The target is the insect protein MIX23: MECEDFLEFQDIIKKLRDVDDMIVYALNNSTPVASFRNDKDPTKMCKELFSTLTKNYETREGKIKGCVHITADKVKELKELKDQKPDDSNLIKRLKKEQTKLRLLQTEVNVEEVIRERTFRLFHERCREFYRPPTLPL

The starting binder is an antibody Fv: VH: QVQLVQSGAEVKKPGASVKVSCKAFGYTSPLHLIHWVRQAPGQGLEWVGWIASFVGETRYAQKFQGRVTMTRDTSISTAYMELSRLRSDDTAVYYCARSPLDNFDEFDSWGQGTMVTVSS VL: DIQMTQSPSSVSASVGDRVTIACQASQYIYGFLNWYQQRPGKAPQLLIYKGSNLQSGVPSRFSGSGSGTDFTLTINSLQPEDFATYYCQQDFSKSVTFGGGTKLEIK

Predicted structure:
């Protein structure tokens, strides 16, 4: 299962953040309002940035929450087995391992929320005169 | 329908430099990487590096570090690769290739290639 | 750098044959593996991305499988136009690497 080793899972998530990090770098290193006006079509640029950021967040969120779900189910299963065999040292060790992994995965959910909020605040500051994302027309 | 058109063949002497251009045609997303890949005669593909067109960030293969520079001019949709201190074993076809920023580096469009010949 | 090892380096086969080409990564790359076809005198073309996804316009006789470190390109019922060189390429690392290539020749 892709969720069995947290460090391998974390490597995948870090890989999936690379594009977002480049976008954040670009947004930070531009003069605030004028940076995208110098290109041929700043509205298209901002639309593409938003689409790319949104897609990447949805992908990472899906992977992290999927692993949280799988790991939480394993913890529940191991707790039930431990209740039946409370002196089984193998079950205790497996339960501790899965509980630690669950805590680390929940930290990754929190990290993603911070990244998402920061990045879309920056996106809004830099793109507001060119593009407002659709949930309602402007 | 992105088309990548590269500059023409070059003949250079050892110790010289070469600068190859890669111009994108067809309206596409500005969010992409331009990769440079070379192929010596009768040999396989060798990655040289990439440039992220919208920010100018670069990454080079270790073998070329210190000899290659990748740049771009976004106003004319053109990427450049310059290789310095040329040696005879730099003789190769140099391709540019585009990858979209949707989770990286599959090369969905390739230039026609630029032959660079290094001979005394 | 992640080293990519292709095998075999060349294959002789007839039209209608099934051919399998292997690619191994020196470390776990999950599913970040692409396959390219290069006909003589032409630029490479993308066939398979992310291990098993067929690029638009590529015939269904091509398929990719594998994950982690071991990947396979399979060509069912070879056609005359399939005689070319095939490369695998990992894109898990920021430093891209290619396999050494597999030349598919007519028997």
């Amino acid at each position: 299962m892709e969720c069995e080793d947290f460090l391998e899972f974390q490597d995948i998530i870090k890989k999936l953040r690379d594009v977002d990090d480049m976008i954040v770098y670009a947004l930070n290193n531009s003069t605030p309002v004028a940076s995208f006006r110098n290109d041929k079509d700043p509205t298209k640029m901002c639309k593409e940035l938003f689409s790319t950021l949104t897609k990447n967040y949805e992908t990472r969120e899906g992977k992290i929450k999927g692993c949280v779900h799988i790991t939480a189910d394993k913890v529940k299963e191991l707790k039930e087995l431990k209740d039946q065999k409370p002196d089984d040292s193998n079950l205790i060790k497996r339960l501790k391992k899965e509980q630690t992994k669950l805590r680390l995965l929940q930290t990754e959910v929190n990290v993603e929320e911070v990244i998402r909020e920061r990045t879309f605040r920056l996106f809004h500051e830099r793109c507001r005169e060119f593009y407002r994302p659709p949930t309602l027309p402007l | 329908q992105v088309q990548l058109v590269q500059s023409g063949a070059e003949v250079k002497k050892p110790g010289a430099s070469v600068k190859v251009s890669c111009k994108a045609f067809g309206y596409t997303s500005p969010l992409h990487l331009i990769h440079w890949v070379r192929q010596a005669p009768g040999q396989g593909l060798e990655w040289v590096g990439w440039i992220a067109s919208f920010v100018g960030e670069t990454r080079y293969a270790q073998k070329f570090q210190g000899r290659v520079t990748m740049t771009r001019d976004t106003s004319i949709s053109t990427a450049y690769m310059e290789l310095s201190r040329l040696r005879s074993d730099d003789t190769a076809v140099y391709y540019c290739a585009r990858s979209p920023l949707d989770n990286f580096d599959e090369f969905d469009s390739w230039g026609q290639g630029t032959m660079v010949t290094v001979s005394s | 750098d992640i080293q990519m090892t292709q095998s075999p380096s060349s294959v002789s086969a007839s039209v209608g044959d099934r051919v399998t080409i292997a690619c191994q990564a020196s470390q776990y790359i999950y599913g970040f593996l692409n396959w390219y076809q290069q006909r003589p005198g032409k630029a490479p073309q993308l066939l398979i991305y992310k291990g098993s996804n067929l690029q638009s316009g590529v015939p269904s006789r091509f398929s990719g499988s594998g994950s982690g470190t071991d990947f396979t390109l399979t060509i069912n019922s070879l056609q005359p136009e399939d005689f070319a060189t095939y490369y695998c390429q990992q894109d898990f690392s920021k430093s891209v690497t290619f396999g050494g290539g597999t030349k598919l020749e007519i028997k």

The site is mostly helical. A hydrophobic patch (V19, M22, Y25, A26, M45, L49) is flanked by charged residues, including E8, D11, K15, D18 and E48. Target residues carry no prefix, binder residues take H: or L: for the heavy or light chain, and numbering is sequential along each chain. All structures and effects of mutations are computed, not measured.

## Round 1

Introduced together, T to N at position H:28, A to V at H:52, Y to S at L:30 and F to E at L:92 are a large predicted setback for binding. In the parent, L:Y30 lies against E8 and I12, and L:F92 against K15. Losing both rings may be costly, but the variant has no reliable pose to inspect.

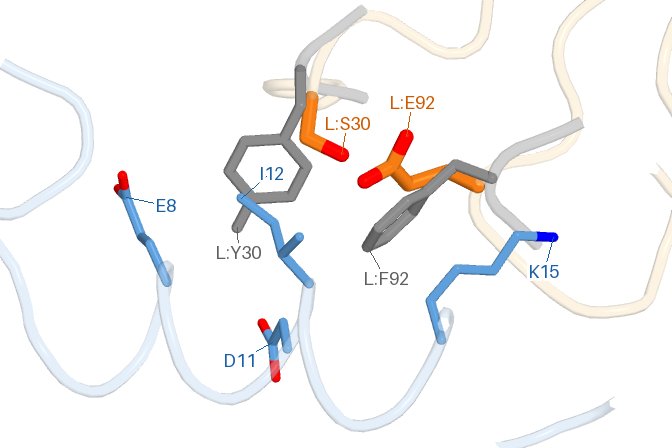
L:30 Y to S and L:92 F to E are overlaid on the parent's pose near E8, I12 and K15, with old side chains gray, new ones orange and target residues blue. Each close-up shows one of several predicted models, with close polar atoms joined by dashes; a bond that most other predictions lack is treated as absent in the text.

## Round 2

With E to F at position H:57, Y to M at L:30 and D to K at L:91, predicted binding strength shrinks sharply. The variant's placement is uncertain. The parent's L:D91 backbone hydrogen-bonds to K15, so lysine here may bring like charges together.

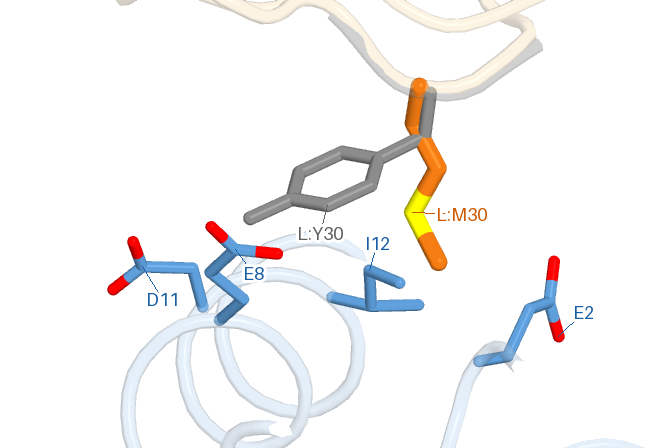
L:30 Y to M is overlaid near E2, E8, D11 and I12.

## Round 3

The modelled effect of T to E at position H:28, L to S at H:101, F to E at H:104 and Y to V at L:30 is strongly detrimental. No dependable pose emerges. H:L101 and H:F104 cover V19 in the parent, a job polar replacements probably do poorly.

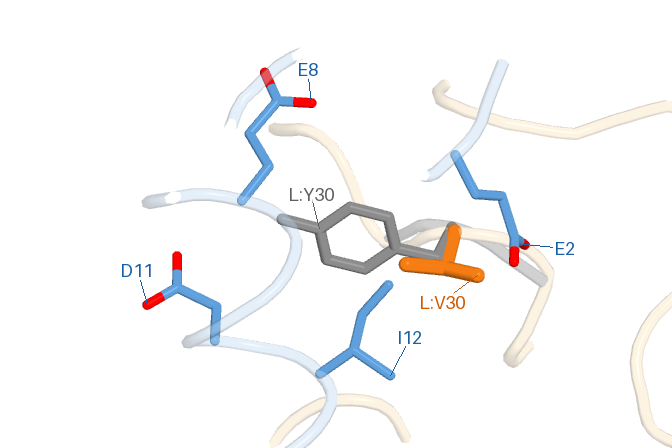
L:30 Y to V is overlaid near E2, E8, D11 and I12.

## Round 4

Mutating Y to L at position H:27, L to P at H:31, D to S at H:102 and Y to R at L:30 probably means a large loss in predicted affinity. The original residues touch K44, L49, K55 and I12, respectively. Proline could also distort its loop, though the new contacts are unresolved.

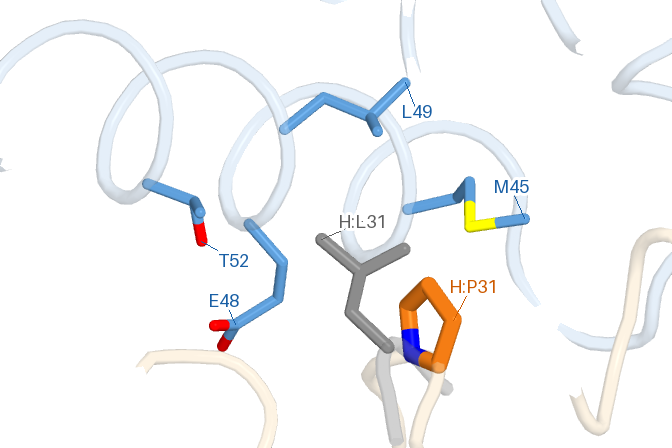
H:31 L to P is overlaid near M45, E48, L49 and T52.

## Round 5

With P to L at position H:30, F to Y at H:104, F to Y at L:32 and F to K at L:92, the modelled interaction keeps roughly the parent's strength. H:L30 adds a backbone hydrogen bond to E48, while packing is lost at several points, including between L:92 and K15. These changes may cancel, and the starting design remains the parent.

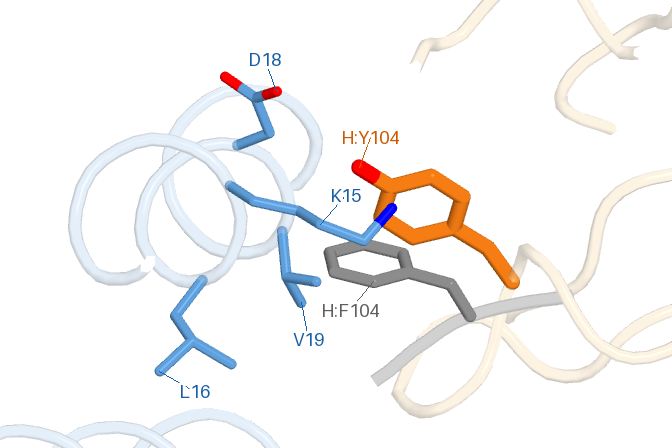
H:104 F to Y appears with K15, L16, D18 and V19.

## Round 6

If the binder acquires L to I at position H:31 and F to I at H:54, the complex is expected to be much less stable. In the parent, H:L31 meets L49, and H:F54 meets M22 and A26. Both positions stay hydrophobic, yet no clear pose results, suggesting that shape matters.

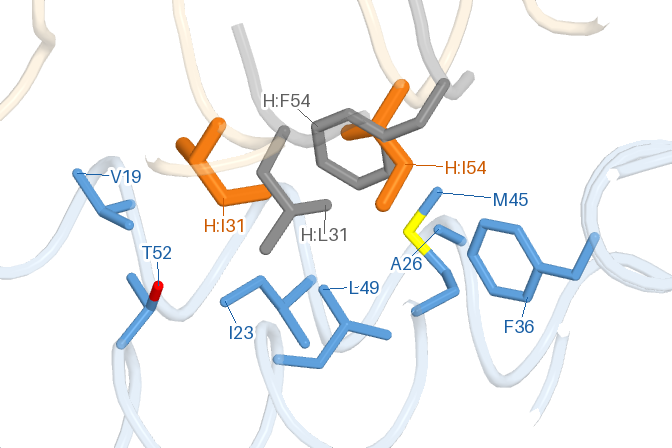
H:31 L to I and H:54 F to I appear with A26, M45 and L49.

## Round 7

Introduced together, P to L at position H:30 and E to L at H:57 are a predicted improvement for binding. Where proline contacts M45, H:L30 also reaches K44 and E48, with a backbone hydrogen bond to the latter. H:L57 rests on M22 and Y25, whereas glutamate only grazes M22. H:L31 gains M45 as H:Y27 releases K44. Broader nonpolar coverage plausibly explains the gain, and this variant becomes the parent.

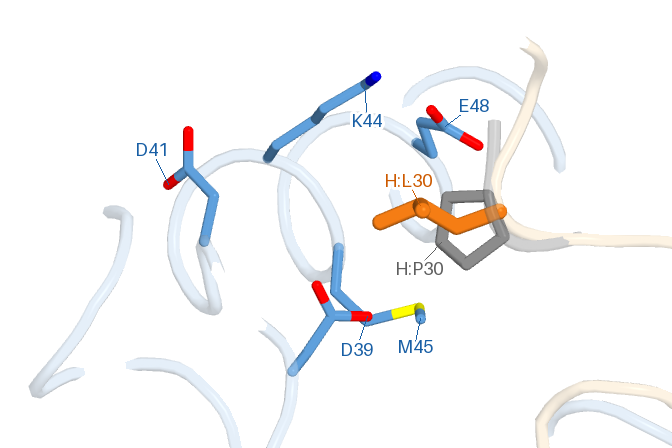
H:30 P to L appears with K44, M45 and E48.

## Round 8

With F to Y at position L:32 and F to K at L:92, predicted binding strength shrinks. L:Y32 still meets K15, but L:K92 gives up the packing and backbone hydrogen bond there, and L:Y30 leaves I12. A salt bridge gained between L:K94 and D18 apparently cannot compensate, so the parent stays.

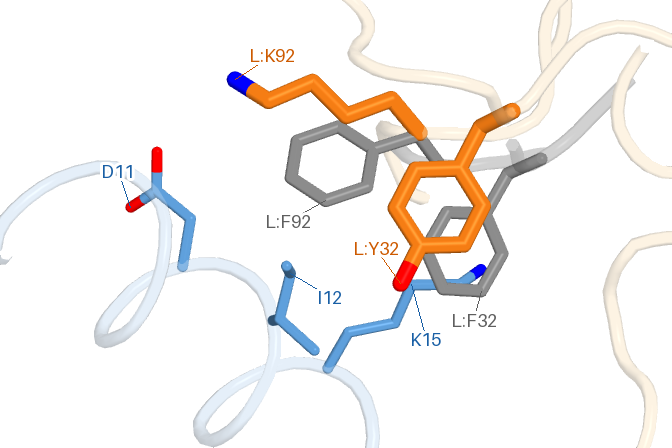
L:32 F to Y and L:92 F to K appear with D11, I12 and K15.

## Round 9

The computed effect of S to M at position H:29 and F to V at L:32 is strongly detrimental. The mutations remove a serine that hydrogen-bonds to E48 and a ring that lies against K15. Either loss could matter, and the variant cannot be placed reliably.

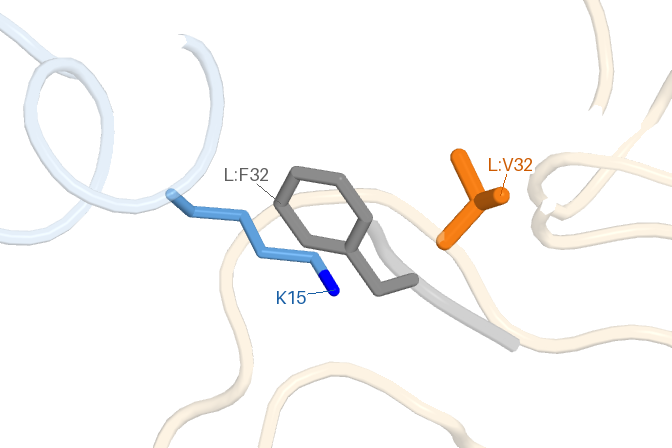
L:32 F to V is overlaid near K15.

## Round 10

Mutating L to N at position H:30, L to A at H:33 and L to R at H:57 likely brings a steep fall in predicted affinity. The first leucine covers M45 and the other two touch M22. The new pose is uncertain, but smaller or polar residues would presumably leave these methionines less buried.

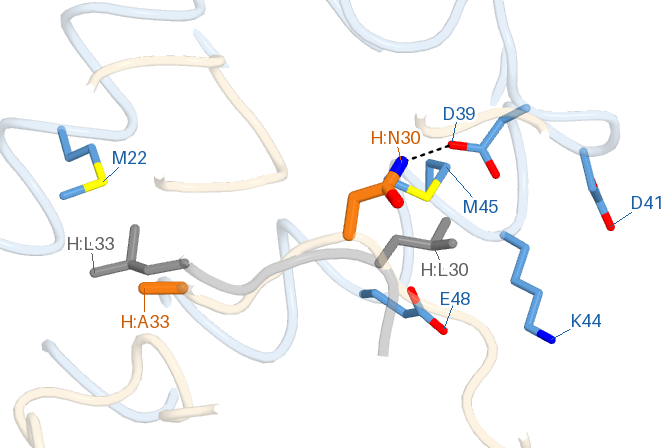
H:30 L to N and H:33 L to A appear with M22, K44, M45 and E48.

## Round 11

With F to L at position H:54, V to H at H:55 and N to D at H:103, the modelled interaction loses much of the parent's strength. H:F54 and H:V55 together cover M22, Y25, A26 and M45. Their replacements may fit this nonpolar surface badly, although no trustworthy structure confirms it.

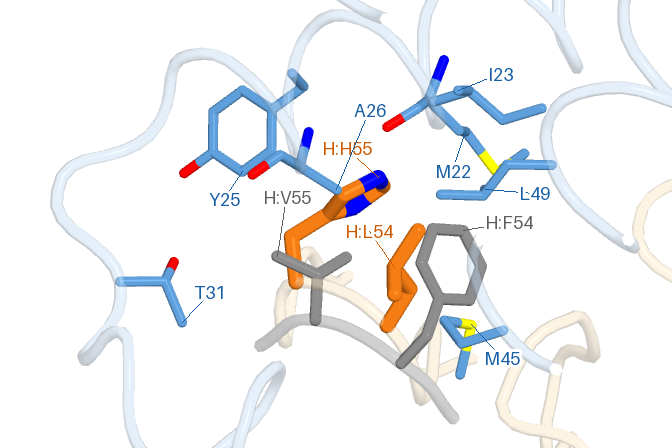
H:54 F to L and H:55 V to H are overlaid near M22, Y25, A26 and M45.

## Round 12

If the binder acquires F to V at position H:54, L to W at H:101 and Y to W at L:30, the complex is expected to be less stable. H:V54 loses M22 and A26, H:W101 loses V19, and L:W30 lacks tyrosine's hydrogen bond to D11. New hydrogen bonds from H:N103 seem not to repay these losses.

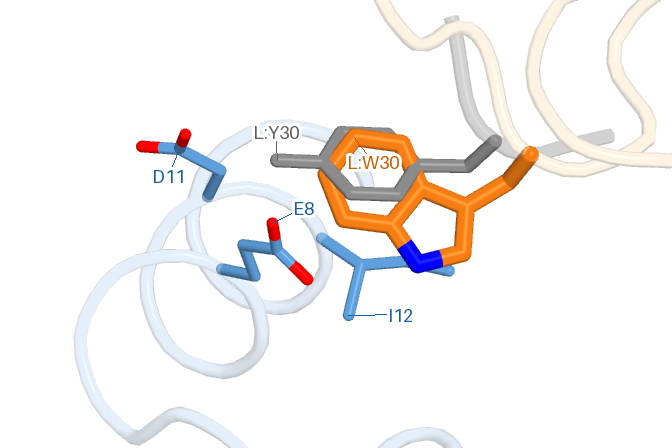
L:30 Y to W appears with E8, D11 and I12.

## Round 13

Introduced together, S to G at position H:29, V to Y at H:55 and D to F at H:102 are a major predicted setback. Glycine lacks the hydroxyl that bonds to E48, and tyrosine may crowd Y25 and A26, where valine fits. Without a settled pose, both explanations remain tentative.

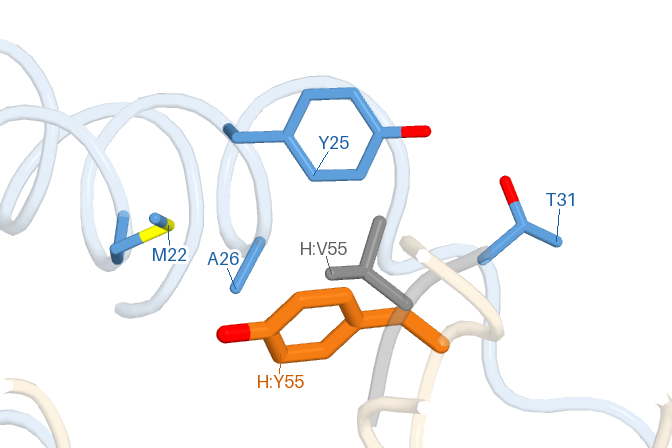
H:55 V to Y appears with M22, Y25, A26 and T31.

## Round 14

With H to Y at position H:32, D to L at H:102, F to Y at H:104 and F to K at L:92, predicted binding strength grows. The pose shifts. Where aspartate only brushes V19, H:L102 settles against T52, K55 and N56. H:104, without steady contact in the parent, now covers V19 and M22 and hydrogen-bonds to D18, as suits a ring bearing a hydroxyl. L:K92 trades K15 for a salt bridge with D11, while H:32 still makes no lasting contact. No single mutation can be credited, and all four pass into the new parent.

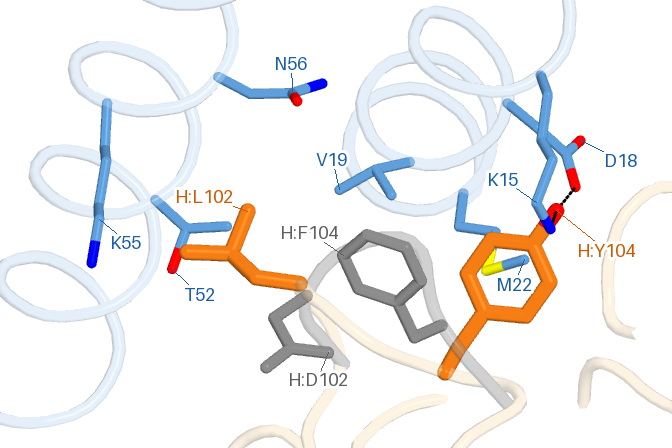
H:104 F to Y and H:102 D to L appear with D18, V19, M22, T52, K55 and N56.

## Round 15

The computed effect of D to E at position H:108, I to V at L:29 and F to Y at L:32 is favorable. Only L:32 steadily touches the target: it keeps I12, leaves K15 and gains hydrogen bonds to E2 and K63. L:Y30 picks up M1 and E2, and H:Y104 picks up K15, although L:K92 loses its D11 bridge. The same tyrosine at L:32 makes no such bonds in rounds 5 and 8, so its value probably depends on the shifted pose. All three mutations are kept.

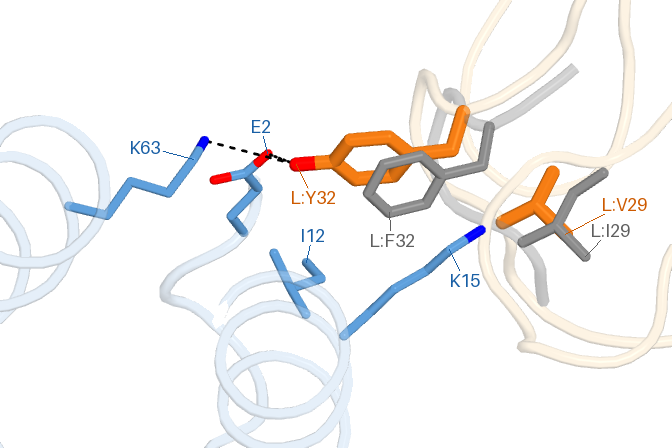
L:32 F to Y and L:29 I to V appear with E2, I12, K15 and K63.

## What the target wants

The best design combines rounds 7, 14 and 15 and is predicted to bind far better than the start: VH: QVQLVQSGAEVKKPGASVKVSCKAFGYTSLLYLIHWVRQAPGQGLEWVGWIASFVGLTRYAQKFQGRVTMTRDTSISTAYMELSRLRSDDTAVYYCARSPLLNYDEFESWGQGTMVTVSS VL: DIQMTQSPSSVSASVGDRVTIACQASQYVYGYLNWYQQRPGKAPQLLIYKGSNLQSGVPSRFSGSGSGTDFTLTINSLQPEDFATYYCQQDKSKSVTFGGGTKLEIK

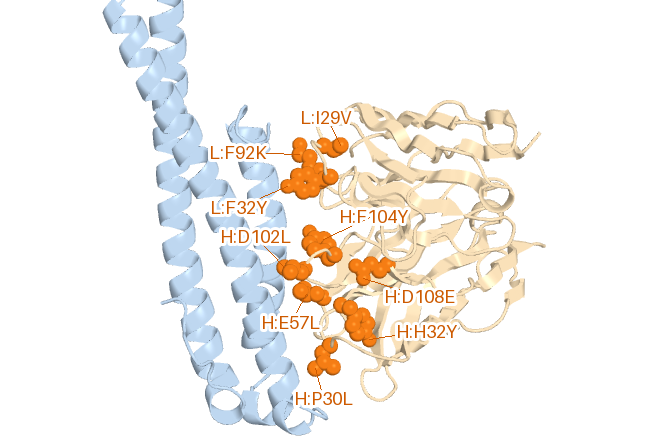
The final complex shows the target in pale blue, the binder in pale orange and the side chains changed from the start as orange spheres.

The predictions favor closely fitted hydrophobic side chains from the heavy chain. Leucines at H:30 and H:31 cover the surface around M45, while H:W50, H:F54, H:V55 and H:L57 enclose M22, Y25 and A26. H:L101 meets V19 and I23, and H:L102 extends to T52, K55 and N56.

Around this core they favor tyrosines and complementary charges. H:Y104 and L:Y32 combine packing with hydrogen bonds, and L:Y30 covers E8 and I12. H:R59 and L:K94 pair with D18, H:D105 and L:D91 with K15, and L:K92 with E8.

They disfavor polar replacements in the core, and every variant that replaces H:F54, H:V55, H:S29 or L:Y30 fares worse. Because the mutations come in groups, these warnings apply most firmly to the combinations tried.